Client: My target is a hypervirulence associated TUDOR domain-containing protein from Actinomycetes, possibly just one domain of it. The site spans several strands and their adjoining loops.

Target: MAITQHDTVQWNTSQGTTEGTAVEKRTSDFTFEGQQFRASSDDPYWIVESDKTGSRAAHKESSLTKK

Starting antibody Fv: VH: QVQLVQSGAEVKKPGASVKVSCKASGYTFNVPRINWVRQAPGQGLEWMGWINPYSGKTNYAQKVQGRVTMTADTSTSTAYMDLRSLRSDDTAVYYCARPVYLPDGGFRAVWGQGTTVTVSS VL: DIVMTQTPLSLSVTPGQPASISCKSSQSLEDEFGHILLYWYLQKPGQPPQLLIYKVSNRASGVPDRFSGSGSGTDFTLKISRVEAEDVGIYYCMQTGNKPRTFGQGTKVEIK

Structure prediction before any mutation:
């Protein structure tokens, strides 16, 4: 299923599956919080926001599960 | 520039309710969450909770759980914090705050100017 | 709740001299992404707080490079390499690693 902005998504961490919100899709190279990410239309990223902490990270769309 | 403008000062009696507004301007697409923080006179900062204005999801500090409701209206870019059953120890300046993520990868926070709520007999 | 302990609670500094503020957390502030969720704020007299440092050591946009943050484990430090008159106010550390978000007691910085 396609992920859209504001969807609830899940991803895996070293401490198990966690849940948050898909905030913004990125389809070209970008910088987030001082780190470089290589994205493309074929391999997009999402900025996600953790429900637990409010912390944000960039994750490949392929690593996210729409809930 | 993102700005947060809050409603004016309130004087309330114990047992009343107060609803503080927080209007955003210069809105950006990447910020869904609004935090509320309060500061009693001469005291430090105390987090009250947050709201995601798109989903309506909220998270409240245990100390105010059951007495607070946070809402948002995306059409007016305004968040609200409603605190009920007021007590004298609710006297504080109430702030709304949000992160701002800049296009160059930078980060900053924006805080409203604060709303003084005084609860006295 | 995570308790954030600042020392000192008050600091009087000669203009142009360095200042250092310590913040200790009662438990780990590491999130599920491996980031340490420790932040520093300055509240100038009569103003709302302003963010100085996020995630231990990253300066917020527009913050002068005389401000720096460091730390590991549960021990964190904010340094001001040369204190200026505009730096007076109350400095707070804050954690977002667990709910509720909590602040240190504050460190009041004054010019002597």
């Amino acid at each position: 299923m396609a992920i859209t902005q504001h969807d609830t998504v899940q991803w895996n961490t070293s401490q198990g599956t966690t849940e948050g919100t898909a905030v913004e899709k990125r389809t070209s190279d970008f910088t987030f919080e001082g780190q470089q990410f290589r994205a493309s239309s074929d391999d997009p990223y999402w900025i996600v926001e953790s429900d637990k902490t409010g912390s944000r990270a960039a994750h490949k769309e392929s690593s996210l599960t729409k809930k | 520039q993102v700005q947060l403008v809050q409603s004016g000062a309130e004087v309330k009696k114990p047992g009343a309710s107060v609803k503080v507004s927080c209007k955003a301007s210069g809105y950006t697409f990447n910020v869904p969450r609004i935090n509320w923080v309060r500061q009693a006179p001469g005291q430090g900062l105390e987090w009250m909770g947050w709201i995601n204005p798109y989903s309506g999801k909220t998270n409240y500090a245990q100390k105010v759980q059951g007495r607070v409701t946070m809402t948002a209206d995306t059409s007016t870019s305004t968040a609200y914090m409603d605190l009920r059953s007021l007590r004298s120890d609710d006297t504080a300046v109430y702030y709304c705050a949000r992160p701002v993520y800049l296009p160059d990868g930078g980060f900053r926070a924006v805080w409203g100017q604060g709303t003084t709520v005084t609860v006295s007999s | 709740d995570i308790v954030m302990t600042q020392t000192p609670l008050s600091l009087s500094v000669t203009p142009g001299q360095p200042a250092s503020i310590s913040c200790k957390s009662s438990q780990s502030l590491e999130d599920e992404f491996g980031h340490i969720l420790l932040y520093w704020y300055l509240q100038k007299p009569g103003q709302p707080p302003q963010l100085l440092i996020y995630k231990v050591s990253n300066r917020a946009s527009g913050v002068p490079d005389r401000f720096s943050g460091s730390g590991s484990g549960t021990d964190f430090t904010l340094k001001i390499s040369r204190v200026e008159a505009e730096d007076v106010g109350i400095y707070y550390c804050m954690q977002t690693g667990n709910k509720p978000r909590t602040f240190g007691q504050g460190t009041k910085v004054e010019i002597k």

Consultant: All structures and binding changes here are computed predictions, not measurements. Numbering is sequential along each chain. Binder residues carry VH or VL; the rest are the target's.

Client: Are asparagine in place of VH Arg33, histidine in place of VH Lys57 and aspartate in place of VL Lys55 likely to hurt the interaction?

Consultant: The originals form salt bridges with target Glu49, Asp51 and Glu33, respectively. Yes, they likely hurt it. No reliable pose emerges, plausibly because these acidic residues lose their positive partners.

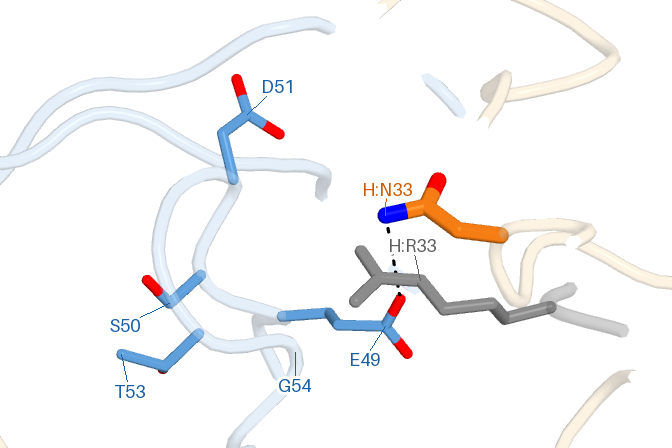
Asparagine in place of VH Arg33 near target Glu49 and Ser50, with the old side chain gray, the new orange and target residues blue. Only one of the repeated predictions is pictured each time, with dashes for its possible hydrogen bonds; a bond that most other predictions lack is treated as absent in the text.

Client: Do glutamine in place of VL Leu37 and proline in place of VL Lys99 make a weaker binder?

Consultant: The leucine rests against Thr53 and Ser55; the lysine has no lasting contact. Not weaker; predicted stronger, in fact, so both carry forward. Glutamine hydrogen-bonds to Ser55, and proline lies against Lys52 and Thr53. Either could suit this polar patch better.

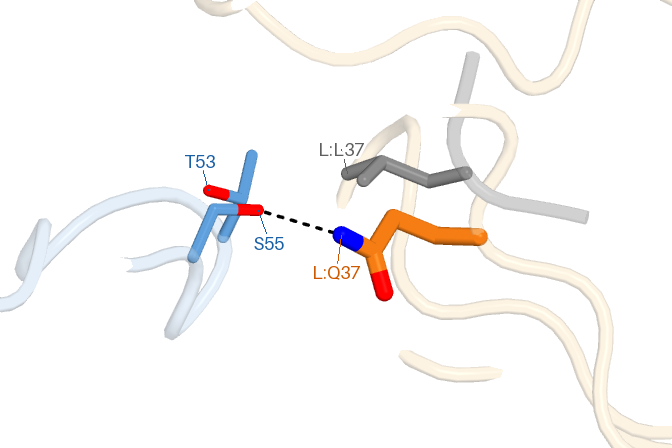
Glutamine in place of VL Leu37, beside target Thr53 and Ser55.

Client: Does tyrosine in place of VL Arg101 weaken or strengthen the association?

Consultant: That CDR-L3 arginine has no stable partner. The replacement strengthens the modelled association and is kept. Tyrosine hydrogen-bonds to the Lys52 backbone and leans on Thr53, while VL Thr96 and VL Asn98 also engage that loop. Its ring and hydroxyl probably fit better than a flexible positive charge near lysine.

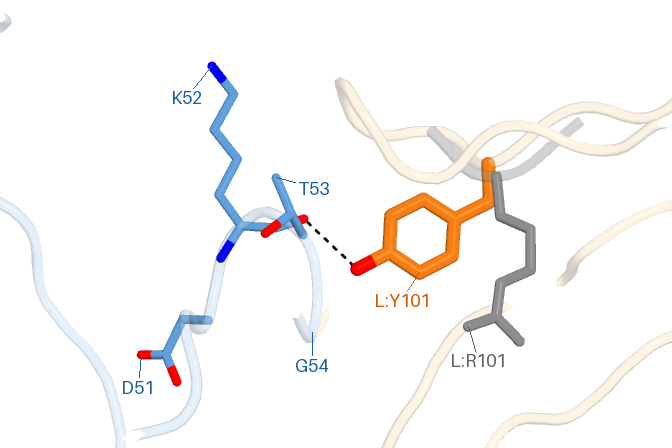
Tyrosine in place of VL Arg101, beside target Lys52 and Thr53.

Client: With threonine in place of VH Arg33, leucine in place of VH Tyr101 and histidine in place of VL Phe33, is binding tighter than in the best design so far?

Consultant: The arginine pairs with Glu49, the tyrosine meets Arg56, and the phenylalanine covers Trp11 and Ser55 through Ala57. No, predicted binding is looser. The pose shifts: threonine hydrogen-bonds to Glu49, histidine to Trp11, and leucine meets Phe32 and Ile47. These may not repay the lost salt bridge and hydrogen bonds to Ser55.

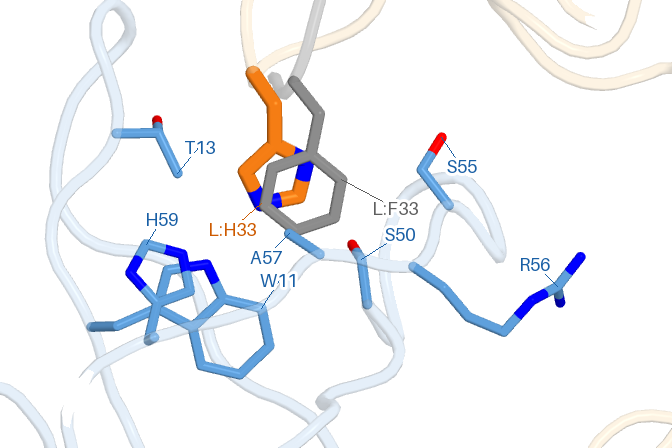
Histidine in place of VL Phe33, near target Trp11 and Ala57.

Client: Could asparagine in place of VL Gly97, glycine in place of VL Asn98 and alanine in place of VL Tyr101 hurt the interaction?

Consultant: VL Gly97 grazes Lys52 and Thr53, VL Asn98 contacts Lys52, and the tyrosine holds both. Yes, they likely hurt it. The new asparagine only brushes the loop, and the other two lose contact, probably being too small to reach.

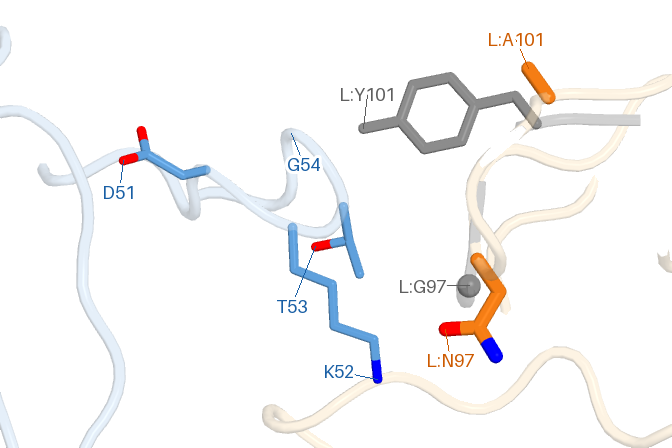
Alanine in place of VL Tyr101 and asparagine in place of VL Gly97, near target Lys52 and Thr53.

Client: Does valine in place of VL Gly97, at that loop's edge, make a weaker binder?

Consultant: Not weaker, just about equivalent in the prediction, so glycine stays. Valine also only skims Lys52 and Thr53, apparently adding little.

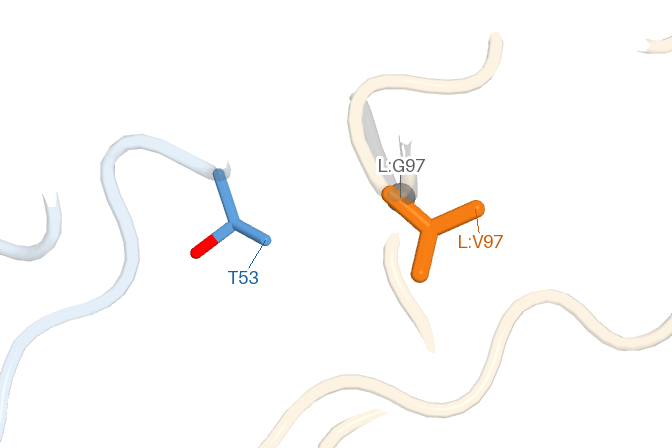
Valine in place of VL Gly97, near target Thr53.

Client: Do lysine in place of VH Pro32 and glutamine in place of VL Pro99 weaken or strengthen the association?

Consultant: The prolines sit against Glu49 and Lys52, respectively. The pair greatly weakens the predicted association. Lysine hardly reaches Glu49 or Arg56; glutamine hydrogen-bonds to the Asp51 and Lys52 backbone, but VL Asn98 loses Lys52. Proline's rigidity may matter at either position.

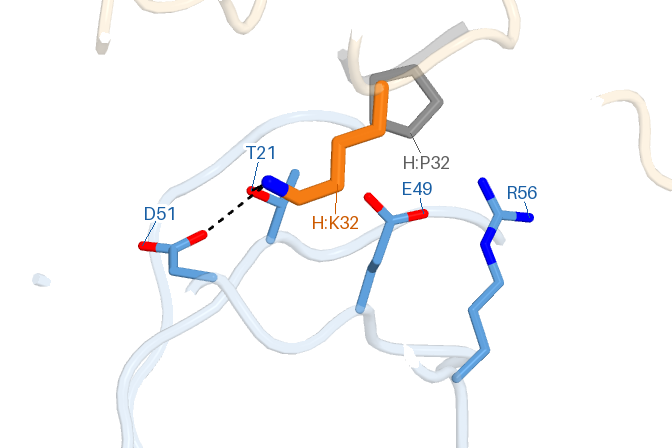
Lysine in place of VH Pro32, near target Glu49 and Arg56.

Client: Does the variant with lysine in place of VH Phe29 and isoleucine in place of VL Gly97 bind more tightly?

Consultant: The phenylalanine grazes Gln5, and the glycine Lys52 and Thr53. No, it is expected to bind less tightly. Both new residues remain marginal, and VL Asp31 loses Thr53. The contacts offer little explanation.

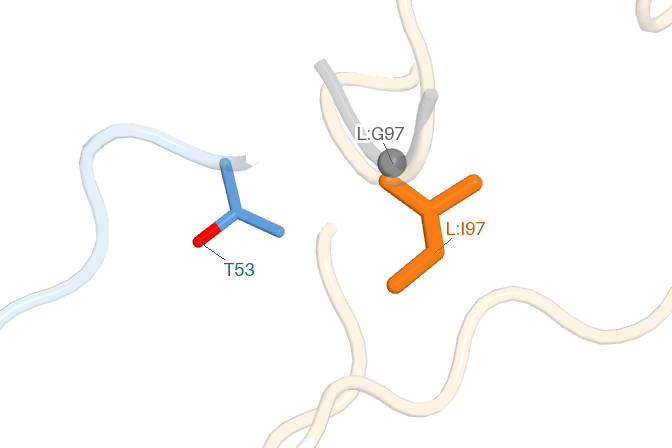
Isoleucine in place of VL Gly97, near target Thr53.

Client: Is asparagine in place of VH Arg108 likely to hurt?

Consultant: This CDR-H3 arginine has no persistent target contact. No, the interaction probably stays about the same, and arginine remains. Asparagine makes none either, which may explain the indifference.

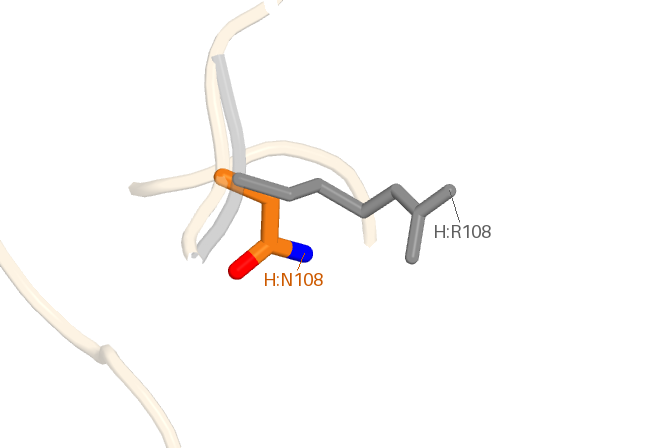
Asparagine in place of VH Arg108, with no target residue close enough to draw.

Client: Do aspartate in place of VH Phe29, lysine in place of VH Arg33 and glutamine in place of VH Asn52 make a weaker binder?

Consultant: The originals respectively brush Gln5, pair with Glu49 and hydrogen-bond to Thr21. Predicted binding is roughly equivalent, so none is kept. Aspartate gains backbone hydrogen bonds with Gln5 and His6, and lysine bridges Glu49 and Asp51, but glutamine loses Thr21. Gains and losses may cancel.

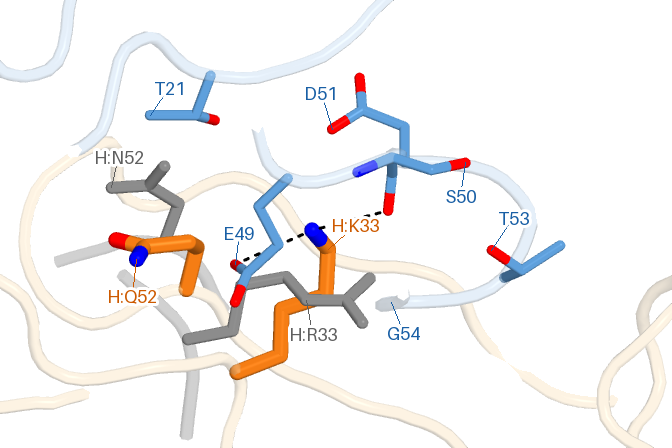
Lysine in place of VH Arg33 and glutamine in place of VH Asn52, near target Thr21, Glu49 and Asp51.

Client: Do histidine in place of VH Tyr54, tryptophan in place of VL Thr96 and glutamate in place of VL Gly97 weaken or strengthen the association?

Consultant: The tyrosine rests on His6, the threonine hydrogen-bonds to the Thr53 backbone, and the glycine skims that loop. They sharply weaken the modelled association. Histidine keeps His6 and glutamate forms a salt bridge with Lys52, but tryptophan loses the backbone bond. Its bulk may fit poorly, though no replacement is isolated.

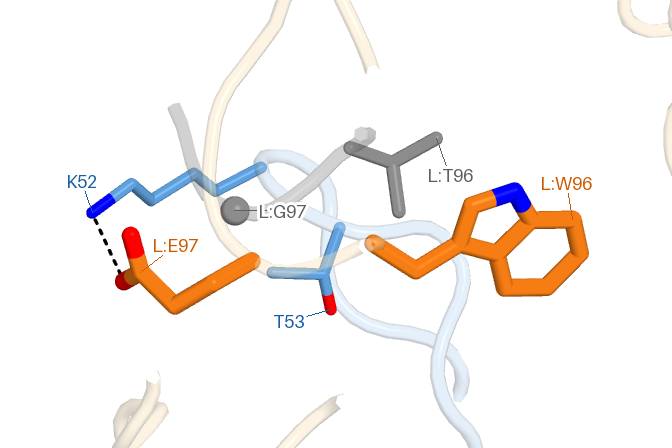
Glutamate in place of VL Gly97 and tryptophan in place of VL Thr96, near target Lys52 and Thr53.

Client: Does glycine in place of VL Pro99, which lies against Lys52, give tighter binding?

Consultant: No, computed binding is less tight. Both this position and VL Asn98 lose Lys52, suggesting that proline supplies contact surface and holds CDR-L3 in shape.

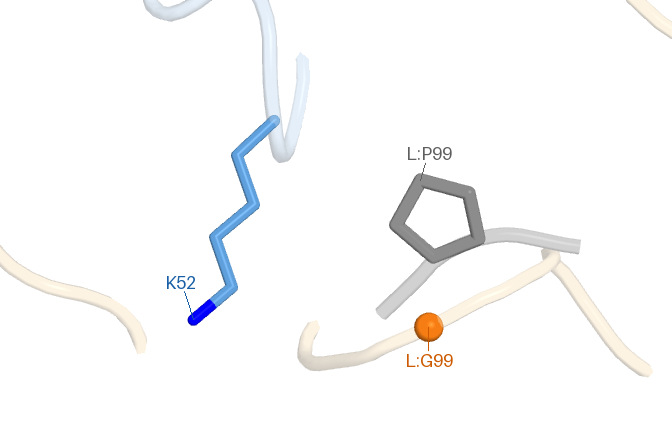
Glycine in place of VL Pro99, near target Lys52.

Client: Would histidine in place of VH Phe29, glycine in place of VH Asn52 and arginine in place of VL Glu32 hurt the interaction?

Consultant: The phenylalanine grazes Gln5, the asparagine bonds to Thr21, and the glutamate touches Thr13 and hydrogen-bonds to Ser50. Yes, they likely hurt it badly. In a shifted pose, arginine pairs with Glu19 and Asp51, histidine brushes Glu33, and glycine loses contact. VH Lys57 loses Glu19, so the new salt bridges may come at the expense of the existing arrangement.

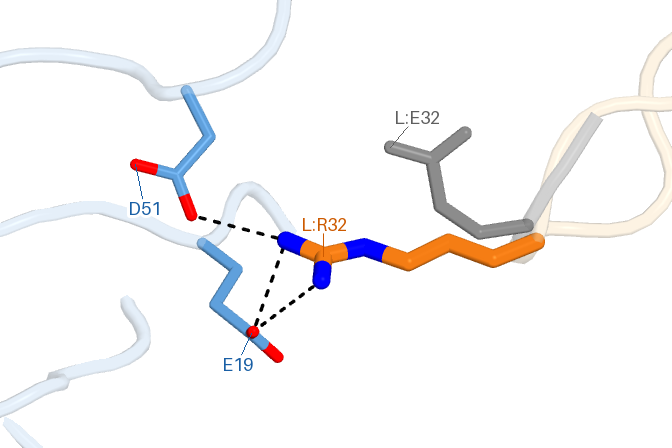
Arginine in place of VL Glu32 near target Glu19 and Asp51, with the old binder laid onto the new pose.

Client: Does arginine in place of both VL Asn98 and VL Tyr101 make a weaker binder?

Consultant: Both originals contact Lys52, and the tyrosine also Thr53. Yes, a weaker binder is predicted. Neither arginine finds a steady partner, and VL Thr96 loses its hydrogen bond. Positive charge may be unwelcome beside Lys52.

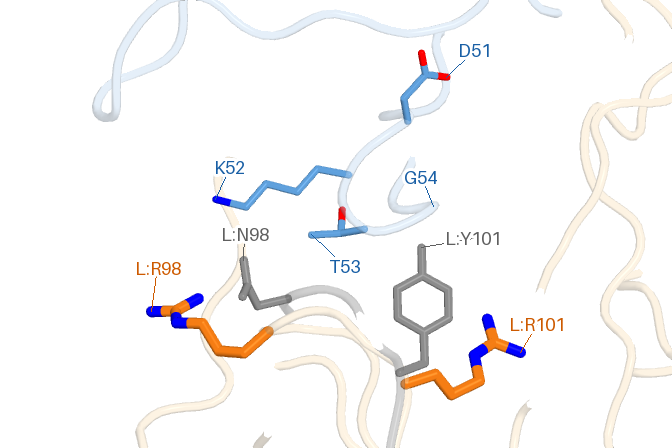
Arginine in place of VL Tyr101 and VL Asn98, near target Lys52 and Thr53.

Client: Do lysine in place of VH Phe29, arginine in place of VH Pro99 and aspartate in place of VL His35 weaken or strengthen the association?

Consultant: The phenylalanine skims Gln5, the proline has no stable contact, and the histidine hydrogen-bonds to Glu33 and Ser55. They strengthen the predicted association, and all carry forward. The arginine and VH Tyr101 hydrogen-bond to the Gly54 backbone, while the backbones of VH Pro103 and VH Asp104 bond to Arg26 and Glu33. Lysine has no lasting contact and aspartate sits near the like-charged Glu33, so closer CDR-H3 engagement is a plausible but unproven cause.

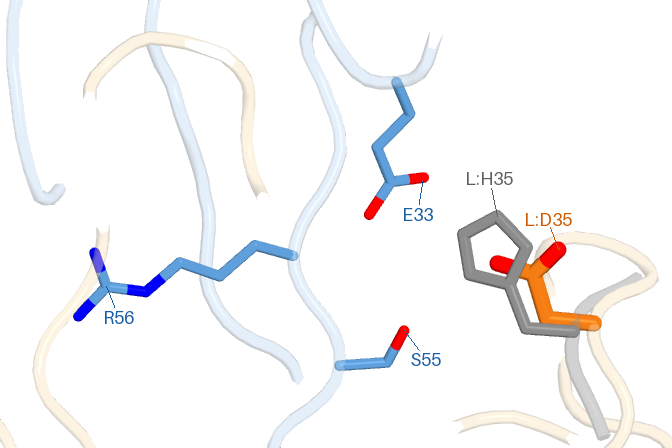
Aspartate in place of VL His35, near target Glu33, Ser55 and Arg56.

Client: Does threonine in place of VH Tyr54, which rests on His6, give tighter binding than the best design so far?

Consultant: No, modelled binding is less tight. Threonine still touches His6, but VH Tyr101 loses its bond to Gly54. The broader aromatic ring may seat the binder better.

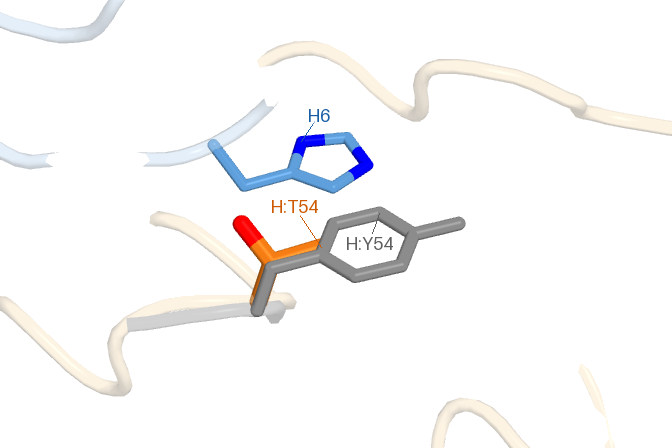
Threonine in place of VH Tyr54, beside target His6.

Client: Which design is best overall?

Consultant: The one with VH Lys29, VH Arg99, VL Asp35, VL Gln37, VL Pro99 and VL Tyr101. It is predicted to bind far better than the start, with a confidently modelled interface.

Final design: VH: QVQLVQSGAEVKKPGASVKVSCKASGYTKNVPRINWVRQAPGQGLEWMGWINPYSGKTNYAQKVQGRVTMTADTSTSTAYMDLRSLRSDDTAVYYCARRVYLPDGGFRAVWGQGTTVTVSS VL: DIVMTQTPLSLSVTPGQPASISCKSSQSLEDEFGDIQLYWYLQKPGQPPQLLIYKVSNRASGVPDRFSGSGSGTDFTLKISRVEAEDVGIYYCMQTGNPPYTFGQGTKVEIK

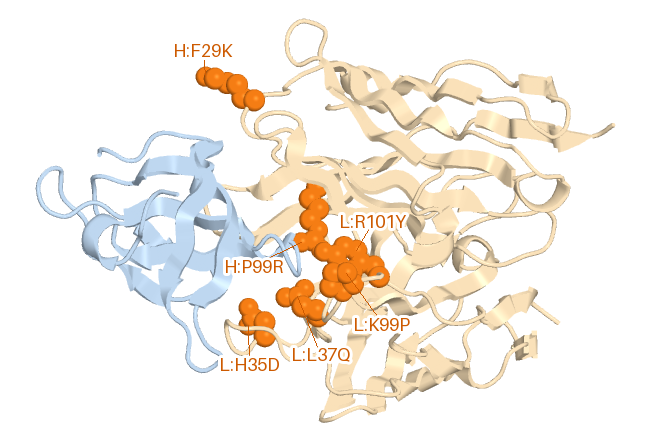
The final complex, with the target pale blue, the binder pale orange and side chains that differ from the start as orange spheres.

Client: What does this target want from a binder?

Consultant: The predictions favor hydrogen bonds and close packing along target Asp51 through Ser55, especially its backbone. That means an aromatic hydrogen-bond donor at VL Tyr101, a rigid ring at VL Pro99, neutral polar groups at VL Gln37, VL Thr96 and VL Asn98, and a long donor at VH Arg99. Around these, they favor positive VH Arg33 and VH Lys57 facing the acidic patch, acidic VL Glu32 by Ser50, and aromatic VL Phe33 and VH Tyr54 against Trp11 and His6. Single replacements support VL Tyr101, VL Pro99 and VH Tyr54; the rest is inferred from combinations.

The predictions argue against stripping those positive charges, shrinking the CDR-L3 contact residues or placing arginine beside Lys52. A new salt bridge is no assurance of improvement when established contacts are lost.